# A helical minibinder against a Pseudomonas PemK/MazF toxin

The target was a PemK/MazF family toxin from a type II toxin-antitoxin system of Pseudomonas. Its site combined helices, strands and loops into a largely hydrophobic surface bordered by charged residues. A 69-residue minibinder laid its third helix along this surface, flanked by its other three helices.

Target sequence: MKKLTTAVDVGQLKQGDIIKLDLDPTVGHEQQDFRPCVVLSVAPWNKAIRGFAFVVPLTNKAHPNPNAEYPALNAEQTDCGIQGTALLDQIRSLDAIGRNGRLVGCVTDQQFIDDLRMAICLIMGVDKSFFAGEES

Starting binder sequence: MTFKERTREQLLAFFKRVKASEEDALELYEFVVEEIDANPIKGRQMVMIVLQLMKMFLQNPEYMERVRQ

Computed backbone of the complex, before any changes:
Amino acid sequence: MKKLTTAVDVGQLKQGDIIKLDLDPTVGHEQQDFRPCVVLSVAPWNKAIRGFAFVVPLTNKAHPNPNAEYPALNAEQTDCGIQGTALLDQIRSLDAIGRNGRLVGCVTDQQFIDDLRMAICLIMGVDKSFFAGEES
Amino acid sequence: MTFKERTREQLLAFFKRVKASEEDALELYEFVVEEIDANPIKGRQMVMIVLQLMKMFLQNPEYMERVRQ
Repeated sequence: MKKLTTAVDVGQLKQGDIIKLDLDPTVGHEQQDFRPCVVLSVAPWNKAIRGFAFVVPLTNKAHPNPNAEYPALNAEQTDCGIQGTALLDQIRSLDAIGRNGRLVGCVTDQQFIDDLRMAICLIMGVDKSFFAGEES
Repeated sequence: MTFKERTREQLLAFFKRVKASEEDALELYEFVVEEIDANPIKGRQMVMIVLQLMKMFLQNPEYMERVRQ
């Protein structure tokens, strides 16, 4: 694992990278508060926005949010053996340095990234006129 | 105005608002153009995600306070 200590380190992250972060609030004593997340923001964003990245937390808990079929990351879809369900209702812009961020590896299966992007678009309720402007 | 042109204007306006460099904004723009050129449907999804992240970020007062320092 590589510790993220500077804005340059965060700026080198790309969409699909997997980082561990201290997540708040840490009210549960049974769970590690240092959790894997998939980086959602793309590398030029991460470079430009100085130490803030958008992430999607992963969970292995037996009962993820039942309101959506969130994409499940399998260990084989990574170079680092991380797995879990992507909690798309908990997308956050987080200070990766201030949260003890560590680069663990990346998602290697583009299909998971494509599924993640599609699911995020559906959950965010994107204005349909946004897509219509180029259909003619 | 084309979709690409509208996207460029939105990225430049956002980066100016958060006092990030214009060169970084144009680098992000070129990234999303490459995504659109590779696959228009997936590229438009990427632009939509980027624009929504901009909206979410502007609602984060911690970043705006940090930039003022």

Each mutant was compared with the parent sequence, meaning the best design up to that point. All structures and outcomes reflect a computed view of the interface, not a laboratory measurement.

## Helix 3 and its flanks

L53F was of interest because it improved predicted binding. In helix 3 of the binder, leucine had rested against target S41, W45 and F54. Phenylalanine kept both aromatic partners and exchanged S41 for target L40 and M124, while binder V50 gained contact with W45. The larger side chain may have filled this hydrophobic hollow more fully. The mutation was carried forward.

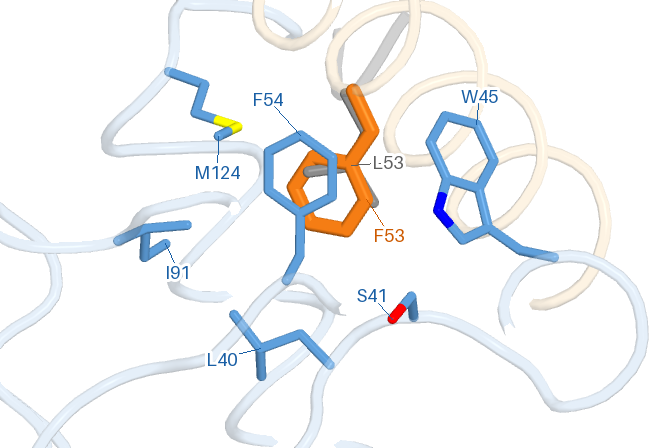
L53F, with the old side chain in gray, the new one in orange and target residues, including L40, W45, F54 and M124, in blue. In every panel, a dashed line is a polar contact in that particular model; the text follows the consensus of the predictions, so the two can differ.

Introducing F53M gave no clear shift in predicted binding. Methionine returned to leucine's partners, target S41, W45 and F54, so these contacts do not explain why it matched phenylalanine when leucine had not. An aromatic ring was evidently optional, and reach may have mattered more. F53 stayed.

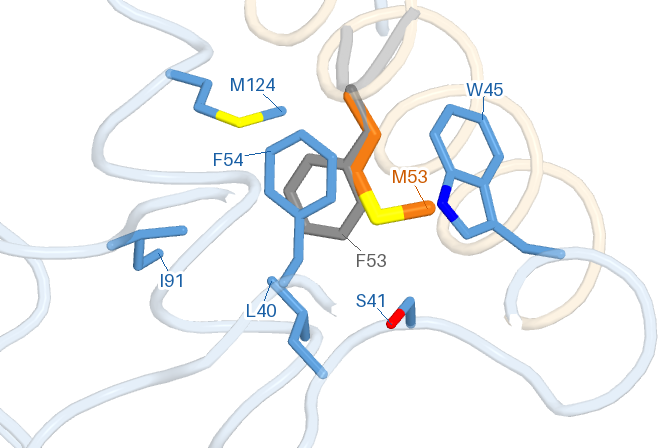
F53M among target L40, S41, W45, F54 and M124.

Edited by D24R, the binder was expected to bind about as strongly. This helix 2 position still touched target A48, but arginine also lay against target K47, bringing like charges together. Added packing may have offset the repulsion, or water may have screened it. D24 was retained.

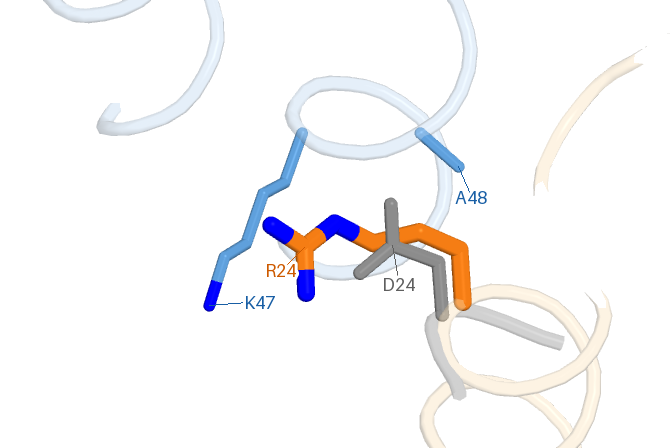
D24R beside target K47 and A48.

M48F merited attention because it strengthened modelled binding. Methionine in helix 3 had touched target V126 and F130, and the ring extended this to C121 and M124, although binder F53 lost its own contact with M124. Binder R44 also gained hydrogen bonds to the backbone of target F130 and A132. A broad, rigid side chain plausibly bridged the target's helix and the following loop. F48 joined the parent sequence.

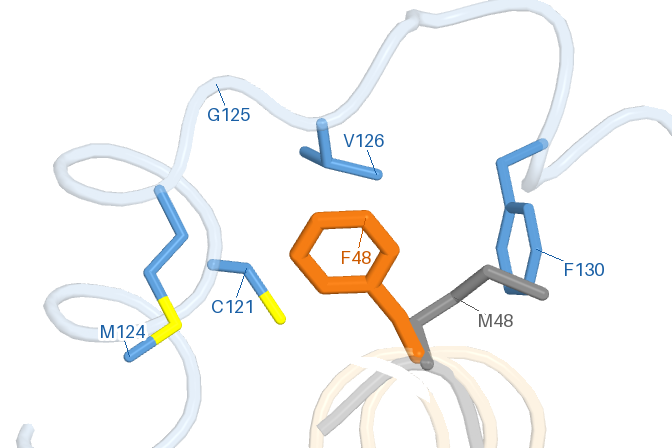
M48F with target C121, M124, V126 and F130.

Introducing R6H left predicted binding about where it was. Neither arginine nor histidine made a lasting contact with the target from this helix 1 position, which probably explains the indifference. The parent sequence kept R6.

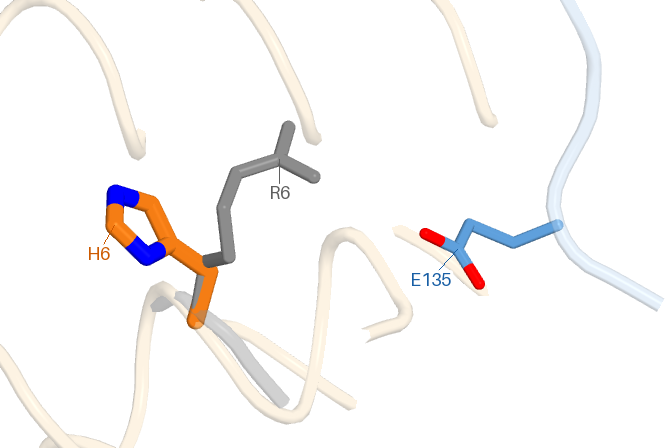
R6H shown with target E135.

With F48V, the binder was predicted to bind less strongly. Valine still reached target C121, V126 and F130 and added F131, but it lost M124, and binder R44 lost its hydrogen bond to target A132. Of the three residues tried here, only phenylalanine touched M124, suggesting that spanning this patch mattered. F48 remained.

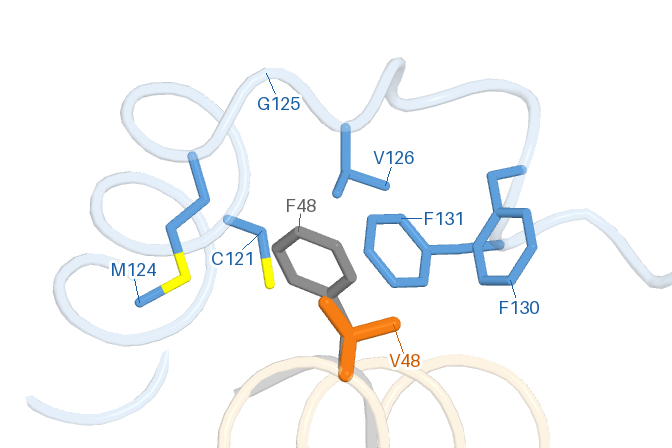
F48V with target C121, M124, V126, F130 and F131.

## The contacts of helices 1 and 2

E35Q was informative because it hardly moved predicted binding. Glutamate in helix 2 had formed a salt bridge with target R117, whereas the neutral amide found no regular partner. The ion pair apparently contributed little, as is common where water competes for both charges. E35 was kept.

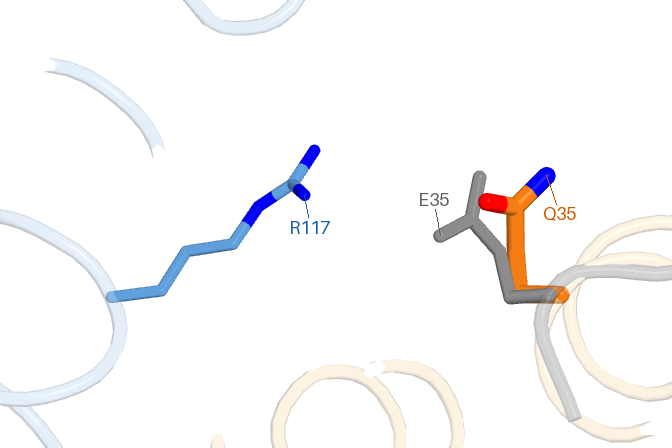
E35Q near target R117.

Introducing F14V brought a steep decline in predicted binding. Phenylalanine had reached from helix 1 to target W45, and valine no longer engaged the target. Binder M56 also lost contact with target I91. The ring probably helped enclose the large tryptophan side chain, a role that a short, branched residue could not fill. The mutant was set aside.

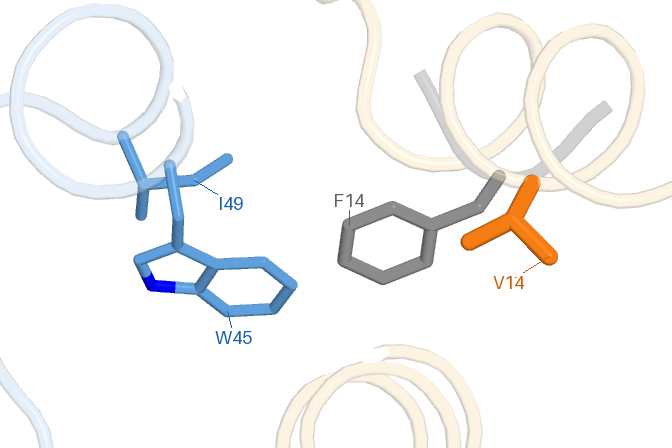
F14V with target W45 and I49.

Edited by F3H+R6K, the binder was expected to bind far less strongly. In helix 1, the more polar histidine lost the contact that F3 had made with target F130, while position 6 remained unengaged. Binder R44 also lost its packing and backbone hydrogen bond with F130. The earlier tolerance of R6H points toward F3H as the cause, but neither mutation was tested alone. Neither was kept.

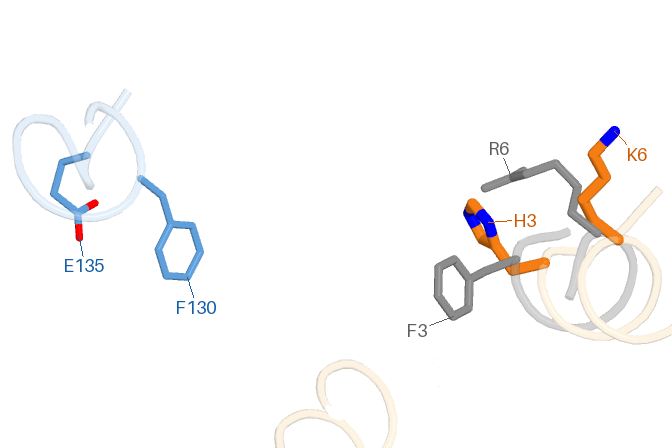
F3H+R6K with target F130 and E135.

F31W was worth examining because it left modelled binding essentially unchanged. Both rings lay against target V42 and P44 from helix 2, although with tryptophan present, binder M46 lost its contact with V42. The patch seemed to accept a larger aromatic group without rewarding it, and F31 stayed.

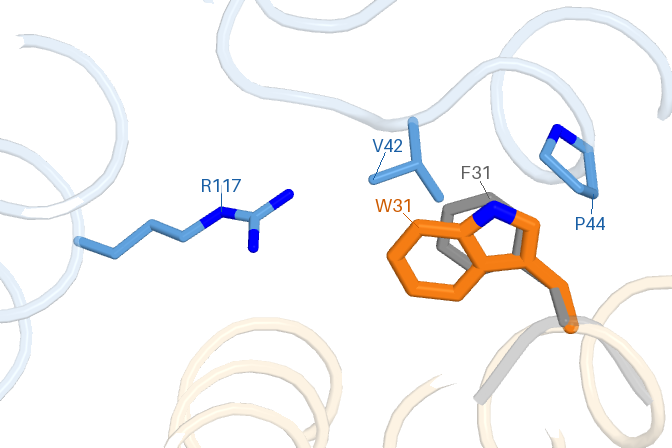
F31W with target V42, P44 and R117.

Introducing F15N produced a decline in predicted binding. Phenylalanine in helix 1 had covered target A48, but asparagine made no persistent contact, and binder M56 again parted from target I91. A small polar amide was presumably a poor cover for alanine's methyl group. F15 was retained.

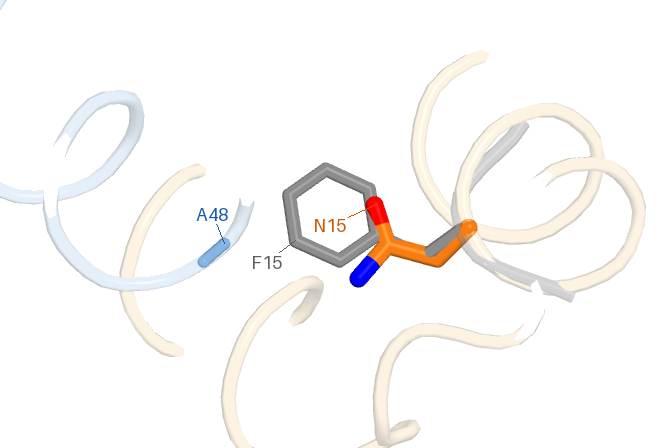
F15N beside target A48.

## Around helix 4 and the edge of helix 2

With V32L+F57T, the binder was predicted to bind more strongly. Position 32 in helix 2 had no stable target contact before or after. In helix 3, F57 had pressed against target W45, I49, F52 and F54, whereas threonine only grazed W45 and F54. Meanwhile, binder Y63 gained contact with target I49, and binder E62 came near the like charge of target D95.

These contacts do not readily explain the gain. Removing a bulky ring may have eased crowding, or leucine may have improved the binder's internal packing, but the two mutations were never separated. Both entered the parent sequence.

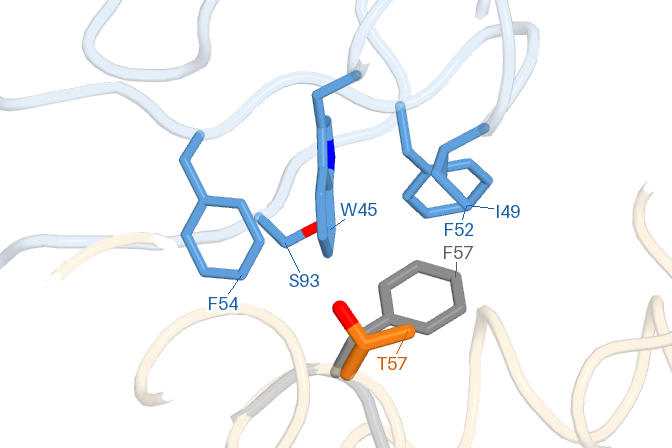
F57T among target W45, I49, F52 and F54.

E27F deserved a look because it made little difference to predicted binding. This helix 2 position traded a salt bridge with target K47 for nonpolar contact with target P44. Binder D24 took over the pairing with K47, which may have cushioned the loss. E27 was kept.

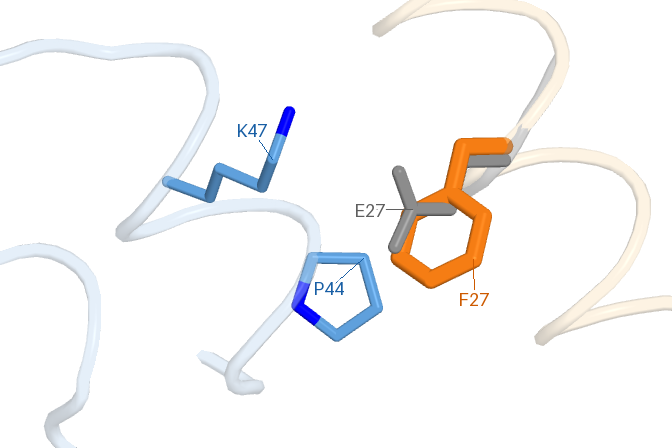
E27F with target P44 and K47.

Introducing T2S+Y63F gave no appreciable shift in computed binding. Near the binder's amino terminus, serine gave up threonine's faint contact with target S136. In helix 4, phenylalanine lay against target I49 and F52 just as tyrosine had, suggesting that the ring could serve without its hydroxyl. Neither mutation was carried forward.

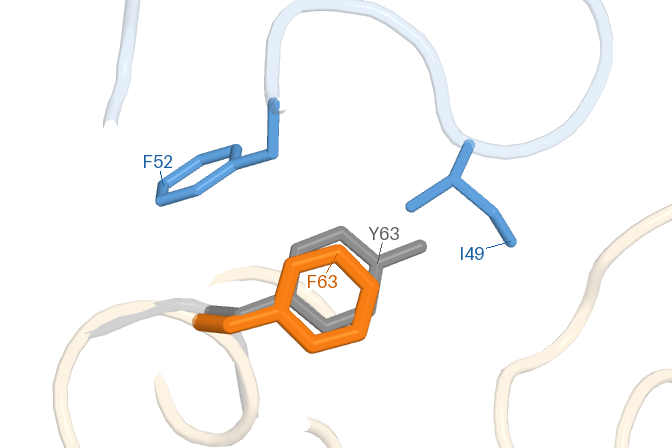
Y63F against target I49 and F52.

Edited by F15M+E27Y, the binder was expected to bind about as strongly. Methionine preserved the helix 1 contact with target A48 that asparagine had lost, consistent with a need for nonpolar reach more than aromaticity. Tyrosine leaned on target P44 and K47, and binder D24 again supplied the salt bridge. Offsetting effects could not be excluded, and the parent sequence stood.

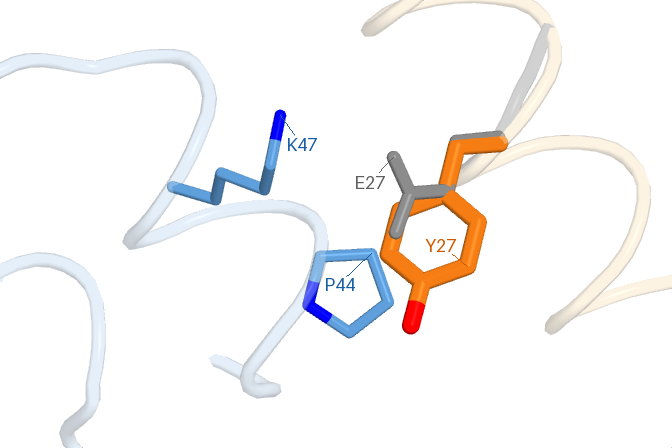
E27Y with target P44 and K47.

E27D was instructive because it scarcely altered predicted binding. Aspartate, shorter by one methylene group, maintained the salt bridge to target K47. Together with the aromatic variants, this marked binder position 27 as permissive, with no evident advantage for either charge or bulk. Glutamate stayed.

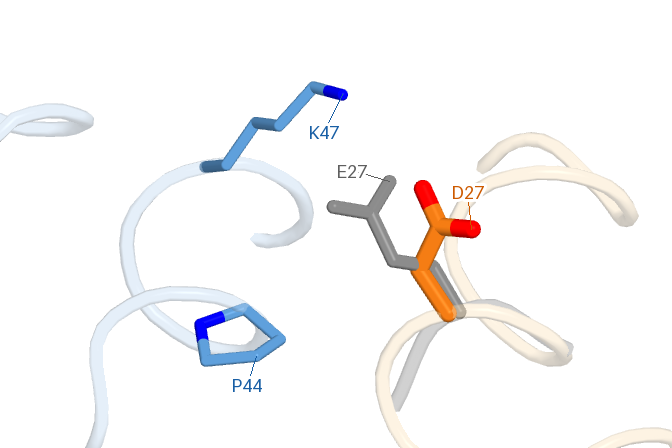
E27D with target P44 and K47.

## Helix 3 opposite target R117

Introducing I49Y into the binder caused a large fall in predicted binding. Isoleucine had fitted against R117, I120 and C121 on a target helix. Tyrosine kept the first two and reached target L40 but lost C121, while binder E35 lost its salt bridge and binder R44 its hydrogen bond to target A132. The long ring and its polar tip probably suited this snug site poorly and disturbed the neighbours. Isoleucine was retained.

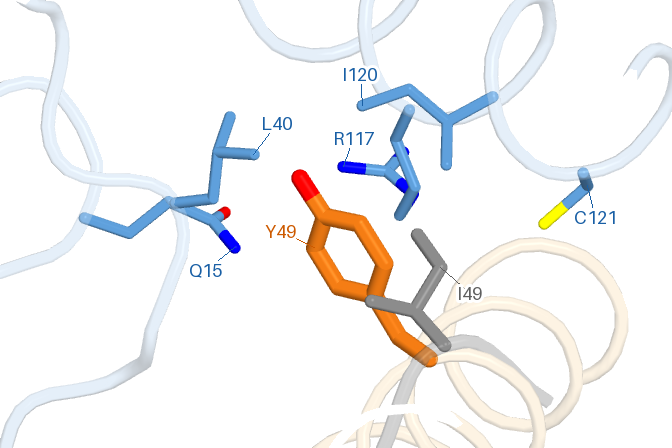
Binder mutation I49Y among target L40, R117, I120 and C121.

With M46Y, the binder was predicted to bind about as strongly as before. Methionine, one helical turn from binder I49, had touched only target R117. Tyrosine added target V42 and Q15, including a hydrogen bond to the latter. However, the salt bridges from binder E35 and K42 were lost, and K42 approached the like charge of R117. Gains and losses may have cancelled, and M46 stayed.

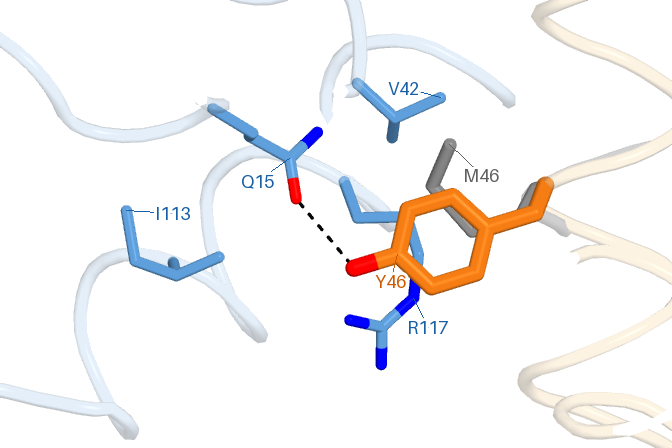
M46Y with target Q15, V42, I113 and R117.

## The interface as a whole

The best design of the series carried V32L+M48F+L53F+F57T. Its interface was modelled with confidence, and its predicted binding was far better than that of the starting sequence.

Final binder sequence: MTFKERTREQLLAFFKRVKASEEDALELYEFLVEEIDANPIKGRQMVFIVLQFMKMTLQNPEYMERVRQ

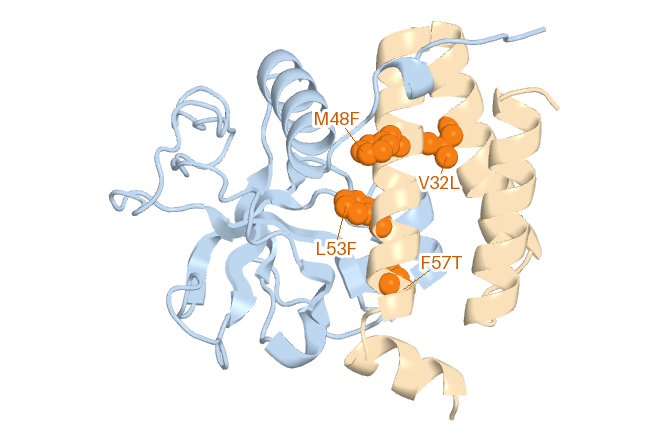
The final complex, with the target in pale blue, the binder in pale orange and side chains that differ from the start as orange spheres.

The predictions favored a hydrophobic face on binder helix 3, with each side chain sized to its site. That meant phenylalanine at position 48 to span target C121, M124, V126 and F130, a compact aliphatic residue such as isoleucine at 49, and phenylalanine or methionine at 53 against target W45 and F54. More bulk was not always preferred, since threonine at binder position 57 was favored when it came with leucine at 32.

On binder helix 1, they favored phenylalanine at 14 against target W45, a sizeable nonpolar residue at 15 over target A48, and probably phenylalanine at 3 against target F130. Binder positions 6, 24, 27, 31, 35 and 46 each tolerated substitution without benefit, and the salt bridges from 27 and 35 appeared individually dispensable. The changes to avoid were shrinking binder F14 or F48 to valine, placing polar residues at the hydrophobic contacts of helix 1, and putting a bulky tyrosine at binder position 49.